# Binding a strand edge and its neighbouring helix on an aminotransferase

The edge of a β-sheet poses two chemical problems at once. Its backbone needs hydrogen-bond partners in the right geometry, and the nonpolar side chains around it need a complementary cover. The site considered here combines such an edge with a helix bearing both nonpolar and charged residues. It belongs to an aminotransferase class III-fold pyridoxal phosphate-dependent enzyme from *Candidatus* Methylacidithermus pantelleriae, and the sequence used may be a single domain of that protein.

Target sequence: MPEKGRLLLERLVGLASRFSILRAPRGLGLLAGVDVVDNNGRADPQKAIQIAKRLLERGLVLVPSGVKGSSLSFCPPLTIRRKELQWALEELERVLGSMA

Starting binder, 70 residues: DPQEEFVRQMREKIVELLGPDAAERTLFFPVEFPDPGLSDEEFIDRYLRAMTRVLRRKRDRIRAEQRARQ

Modelled complex:
């Protein structure tokens, strides 16, 4: 459990450093999140929903969250396998790369 | 529980449009409903309508690929 939370946060930090549409990677235990922003650093719920739609096409359901609907929240179920978590993060990376 | 309701409704739509194997392979993360202006039911309904369009496009693409092989 703690190892999966650290993996998730480390990967989100790495993605945010590589993709400027992500900002403020964060985590507390098994809960992790990141904000989706425009070129000016402002909340961008339209990009967040675009990410969600692309992830759905790849078999991953993730609903944008936060007050503005521009955050991506990850709280894997306790039963998630490491390979499933890694796969989900790889799919997110592919979606972000296609949008850069 | 609105999260459980969302997962149930979304999974049903995936089964309907893409089949039970696709639904089984789908990974869900928890949903937050921070919506000061909508009930959880209204939010779920609107979100599912938007995502149904995505699923229908995927179904249509799969069907087109299958026809092209025949």
């Amino acid at each position: 459990m703690p190892e999966k939370g650290r993996l998730l946060l480390e990967r989100l930090v790495g993605l945010a450093s590589r993709f400027s549409i992500l900002r403020a990677p964060r985590g507390l235990g098994l809960l992790a999140g990141v904000d989706v922003v425009d070129n000016n650093g402002r909340a961008d719920p339209q990009k967040a929903i675009q990410i969600a739609k692309r992830l759905l096409e790849r078999g991953l359901v993730l609903v944008p969250s936060g007050v503005k609907g521009s955050s991506l929240s990850f709280c894997p179920p306790l039963t998630i396998r490491r390979k499933e978590l890694q796969w989900a993060l790889e799919e997110l990376e592919r979606v972000l790369g296609s949008m850069a | 529980d609105p999260q459980e309701e969302f997962v149930r409704q979304m999974r049903e739509k995936i089964v309907e449009l893409l089949g039970p194997d696709a639904a089984e392979r789908t990974l869900f993360f928890p949903v937050e409903f921070p919506d000061p202006g909508l009930s959880d039911e209204e939010f779920i309904d609107r979100y599912l309508r938007a995502m149904t369009r995505v699923l229908r496009r995927k179904r249509d693409r799969i069907r087109a690929e299958q026809r092209a092989r025949q």

All structures and binding effects described here are computational predictions, not measurements.

The binder lays its strand alongside the target strand containing Val61, while its first and third helices meet the adjoining surface. Each variant carries substitutions in the best binder so far, called the incumbent, and is compared with it.

## The binder's strand and first helix

The Phe28Pro variant shows much poorer predicted binding. Binder Phe28 lies in the strand and rests against target Val61, but with proline the complex cannot be modelled reliably. Proline lacks both the aromatic ring and a backbone NH, and it restricts backbone geometry, so it probably disturbs the strand as well as the packing.

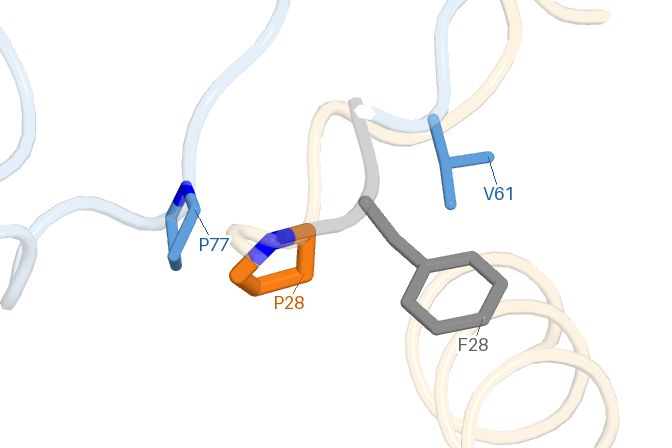
Phe28Pro near target Val61 and Pro77, with the old side chain gray, the new one orange and target residues blue. Here and below, any dashes link polar atoms that lie close in one sampled model; the discussion ignores those that don't recur across predictions.

Predicted binding after Phe6Arg deteriorates sharply. Phe6, in the binder's first helix, covers target Val61 and Val63, whereas the arginine variant finds no dependable placement. A likely reason is that valines offer nothing to compensate for burying a charge.

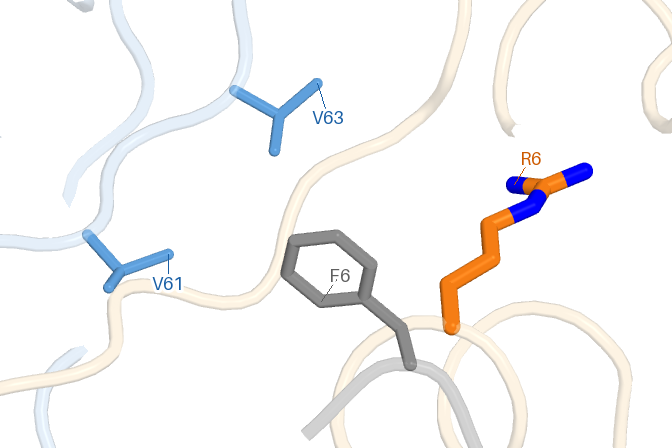
Phe6Arg beside target Val61 and Val63.

Introducing Phe6Asn is expected to make binding much weaker. Again, no reliable complex emerges. Asparagine is neutral, so charge cannot be the whole difficulty at this position; its short, polar side chain presumably makes a poor cover for the target's valines.

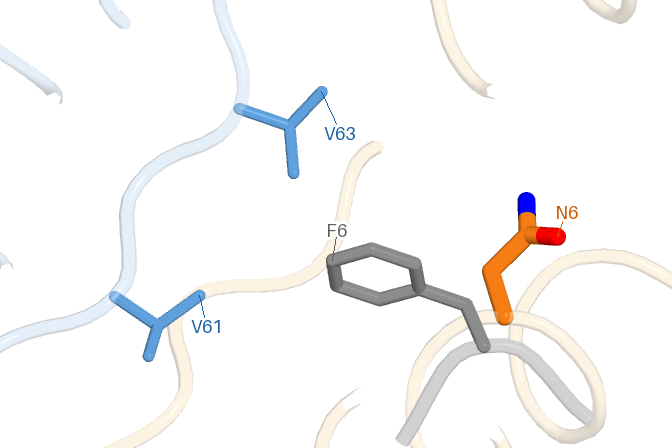
Phe6Asn beside target Val61 and Val63.

## Where the binder's helices meet the target

By prediction, the Ala50Leu variant may well bind far more tightly than the incumbent. Ala50, in the binder's third helix, makes no lasting contact, but leucine reaches Ile49 and Lys53 on the target helix. Lysine can serve as a packing partner because its charge sits at the end of a hydrocarbon chain. A salt bridge also appears between binder Arg61 and target Glu57, so the longer side chain may help to seat the whole helix. This variant becomes the incumbent.

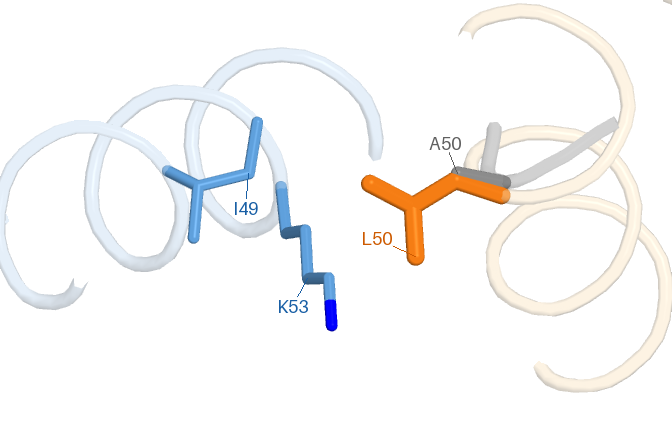
Ala50Leu with target Ile49 and Lys53.

On this prediction, Met10Arg would make binding much weaker. Met10, in the binder's first helix, only grazes target Val61 in the incumbent, yet arginine leaves the binding geometry uncertain. So light a contact hardly explains the loss. The position may instead need a nonpolar side chain to pack the helix within the binder.

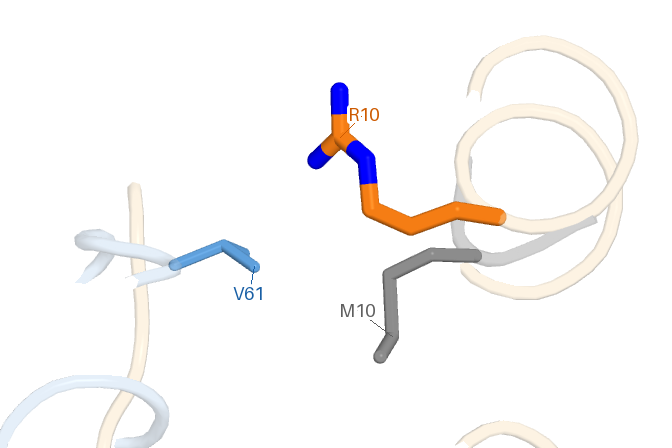
Met10Arg near target Val61, with the variant laid onto the earlier design's pose.

The Phe6Ile variant shows far poorer computed binding. Isoleucine keeps no steady hold on the target where phenylalanine covers Val61 and Val63. Binder Glu32 also parts from target Ser65, and binder Met51 from target Ile49 and Lys53. Together with the arginine and asparagine results, this suggests that nonpolar character is insufficient and that the ring's reach and shape matter.

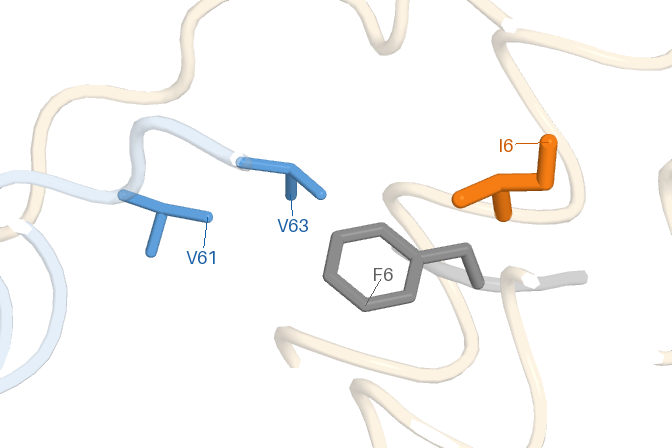
Phe6Ile beside target Val61 and Val63.

Predicted binding after the combination Val31Ala, Phe43Ala and Leu50Met deteriorates. In the binder's strand, Ala31 still touches target Val63. In its third helix, Ala43 loses the phenylalanine's contact with that valine, and Met50 keeps target Ile49 but not Lys53. Elsewhere, binder Leu27 gains target Glu84 and binder Phe33 gains target Val63, while binder Pro30 and Glu32 leave target Cys75 and Ser65, respectively. Reduced nonpolar bulk is a plausible cause, but no single substitution can be blamed.

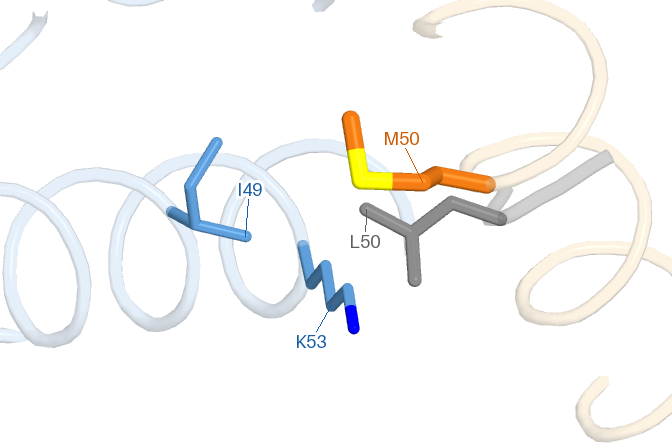
Leu50Met, one of the variant's three substitutions, with target Ile49 and Lys53.

## The middle of the binder's strand

Adding Pro30Arg to the binder should, according to the prediction, make binding tighter. Pro30 lies against target Cys75; arginine retains that contact and adds a hydrogen bond between the two backbones. Binder Leu27 now reaches target Pro77, and binder Phe29 reaches target Cys75. Since Arg30 forms no salt bridge with the target, the benefit probably comes from restoring the backbone NH that proline lacks. The variant becomes the incumbent, carrying Leu50 and Arg30.

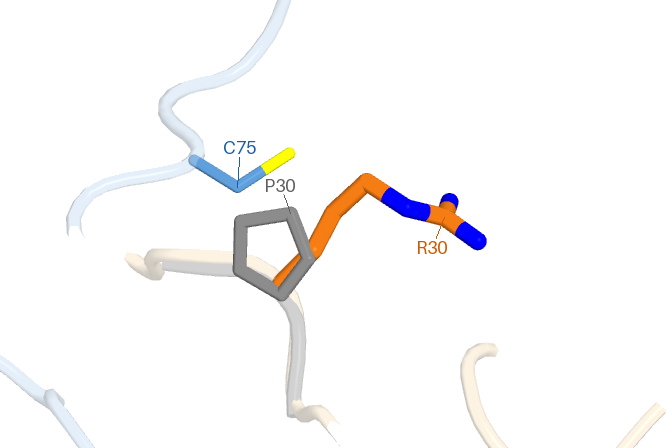
Pro30Arg beside target Cys75.

Taken alone, the Phe29Ile variant is predicted to bind far less tightly than the incumbent. Binder Phe29 fills a largely nonpolar pocket formed by target Leu60, Leu62, Phe74, Cys75, Pro76 and Ala88. Isoleucine retains only Leu60 and Phe74, along with the backbone hydrogen bond to target Val61. Binder Leu27 also loses target Pro77 and Ile80, although binder Tyr47 gains a hydrogen bond to the backbone of target Leu62. In this arrangement, the smaller side chain appears to leave the pocket underfilled.

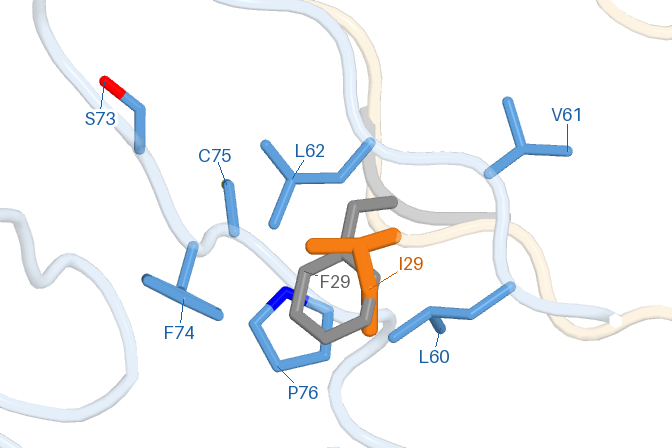
Phe29Ile among target residues including Leu60, Leu62, Phe74 and Pro76.

## The binder's second and third helices

On this prediction, Glu24Ala would leave binding about the same. Neither side chain at this position in the binder's second helix holds a contact with the target, which is consistent with the glutamate being dispensable. The incumbent is retained.

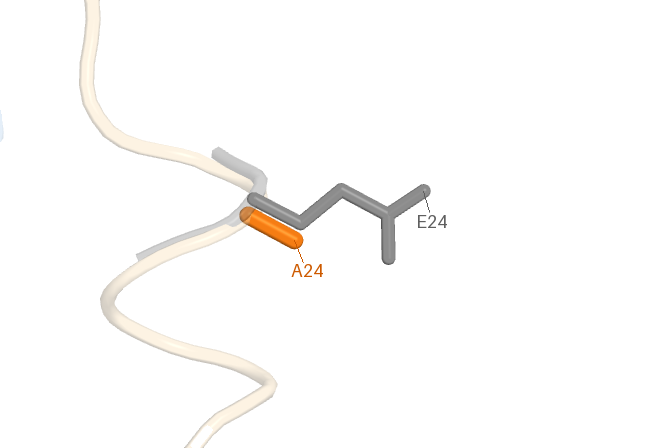
Glu24Ala, with no target residue close enough to be drawn.

The Ile44Glu variant shows much poorer predicted binding. Neither residue at this third-helix position engages the target steadily, so direct contacts do not explain the result. However, binder Phe6 loses target Val61 and binder Met51 loses target Ile49, while binder Met10 gains target Leu56. A charge here may upset the internal packing that positions the binder's helices.

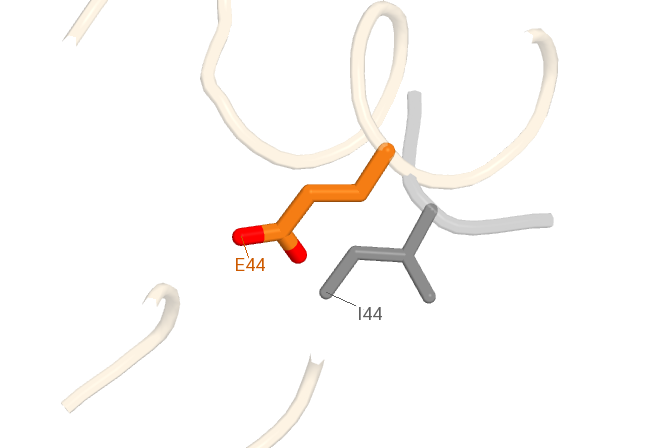
Ile44Glu, with no target residue near enough to be shown.

Computed binding after Leu50Gln remains comparable. Glutamine only brushes target Ile49 and Lys53, against which leucine packs. The earlier gain over alanine therefore seems not to require close hydrophobic packing; a longer side chain, even a polar one, may be enough. The incumbent keeps Leu50.

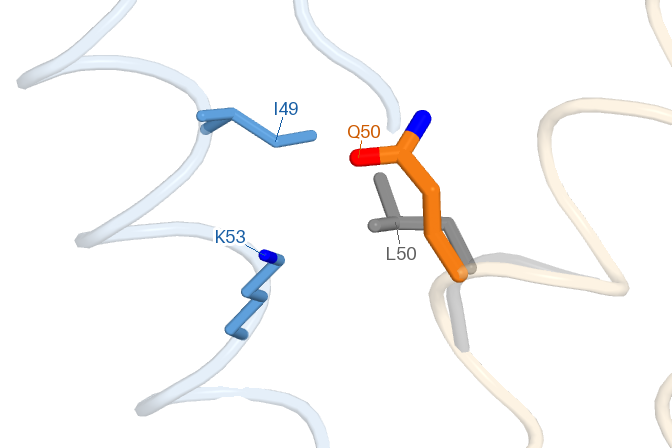
Leu50Gln with target Ile49 and Lys53.

Adding Leu55Trp is expected to make binding much weaker. Both side chains contact target Leu56 from the binder's third helix, but with tryptophan, binder Phe6 loses target Val63 and binder Met51 loses target Ile49 and Lys53. The bulky indole probably preserves its own contact by displacing the surrounding structure.

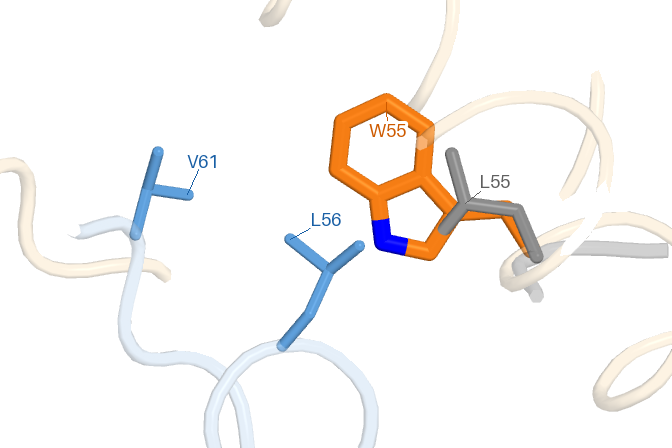
Leu55Trp near target Leu56 and Val61.

By prediction, the Met51Leu variant may well bind far less tightly than the incumbent. Binder Met51 spans Ile49, Lys53 and Leu56 along the target helix, whereas leucine reaches only Leu56. A new contact between binder Met10 and target Leu56 does not make up the difference. The two side chains are similar in volume, so methionine's unbranched, flexible shape is the likely advantage.

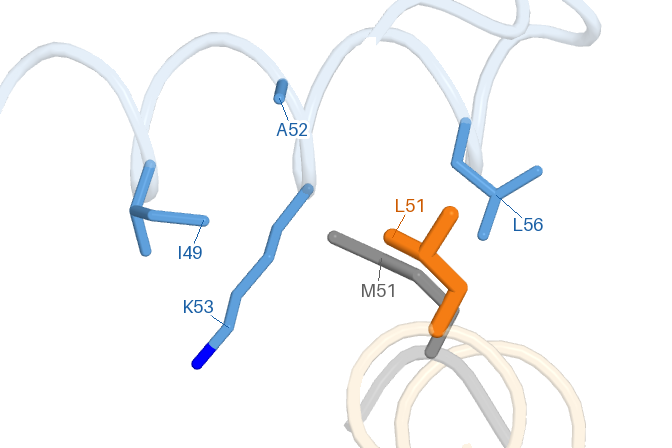
Met51Leu against target Ile49, Ala52, Lys53 and Leu56.

## The strand pocket and the flanking helices

On this prediction, Glu24Ala, Phe29Ile and Ile44Glu together would make binding much weaker. Binder positions 24 and 44 remain without steady target contacts. Ile29 touches target Leu60, Phe74 and Pro76 and keeps its backbone bond to Val61, but gives up Leu62, Cys75 and Ala88. Binder Phe6 loses target Val61, binder Leu27 exchanges target Pro77 for Glu84, and binder Glu32 loses a hydrogen bond to target Ser73. The outcome agrees with the separate results for Phe29Ile and Ile44Glu, although their shares here cannot be resolved.

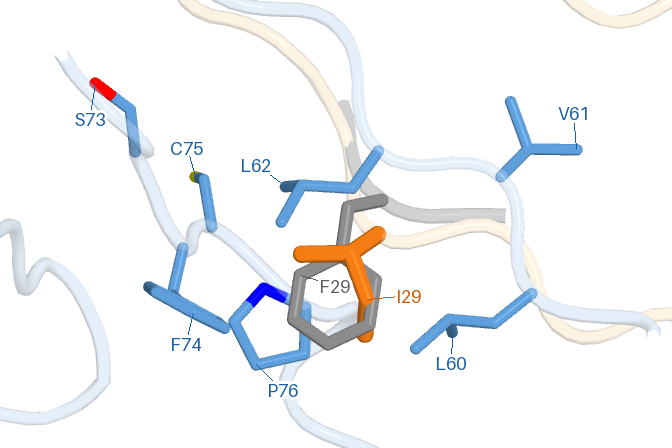
Phe29Ile, in the variant with Glu24Ala and Ile44Glu, near target Leu60, Leu62, Phe74 and Pro76.

The variant combining Asp21Glu, Phe29Ile and Thr52Ile shows far better predicted binding. Position 21, in the binder's second helix, and position 52, in its third, make no steady target contact before or after substitution, yet the binder shifts on the target. Ile29 now packs against target Leu60 and Pro76, and its backbone bonds to Val63 as well as Val61. Binder Gln3 gains target Val63 and Ser65, and binder Phe6 gains target Pro64. In exchange, binder Leu27 leaves target Pro77 and Ile80, and binder Val31 no longer packs against target Val63.

Because Phe29Ile alone is unfavorable, the gain seems to depend on one or both accompanying substitutions, perhaps through a placement that suits the smaller side chain. Neither is tested separately. This variant becomes the incumbent.

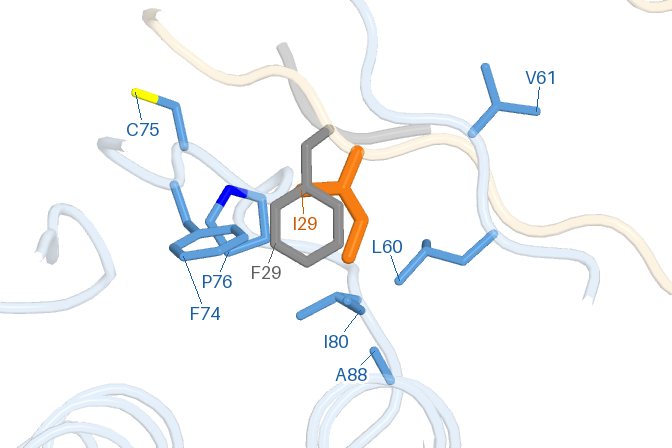
Phe29Ile, in the variant with Asp21Glu and Thr52Ile, near target Leu60, Val61, Phe74 and Pro76.

## What the target asks of a binder

The best design overall carries Asp21Glu, Phe29Ile, Pro30Arg, Ala50Leu and Thr52Ile. Its interface is modelled with confidence, and it is predicted to bind far better than the starting binder.

Final binder: DPQEEFVRQMREKIVELLGPEAAERTLFIRVEFPDPGLSDEEFIDRYLRLMIRVLRRKRDRIRAEQRARQ

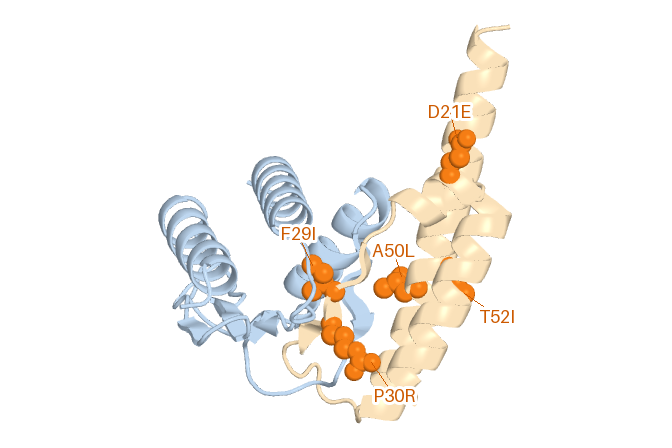
The whole final complex, with the target pale blue, the binder pale orange and side chains that differ from the start as orange spheres.

The predictions favor extensive backbone pairing. In the best design, binder residues 27 and 29 to 32 form hydrogen bonds with target Gly59, Val61, Val63, Ser65, Ser73 and Cys75, and proline is best avoided at binder positions 28 and 30. In the following binder loop, Phe33 packs among target Ala48, Ile49, Ala52, Leu62, Pro64 and Leu72, although no substitution tests it.

They also favor nonpolar side chains of particular shapes. Binder Phe6 and Phe28 cover target Val61 and Val63. Against the target helix, flexible methionine suits binder position 51 and leucine suits 55, while 50 accepts leucine or glutamine in preference to alanine. Binder Arg61 adds a salt bridge to target Glu57. Position 29 prefers phenylalanine in the original arrangement, and isoleucine is favored only in company with Glu21 and Ile52.

The predictions argue against charge at binder positions 6, 10 and 44, smaller side chains at 6, leucine at 51 and tryptophan at 55. They also favor judging each side chain in its setting, since residues with little or no target contact can still influence how the rest of the binder fits.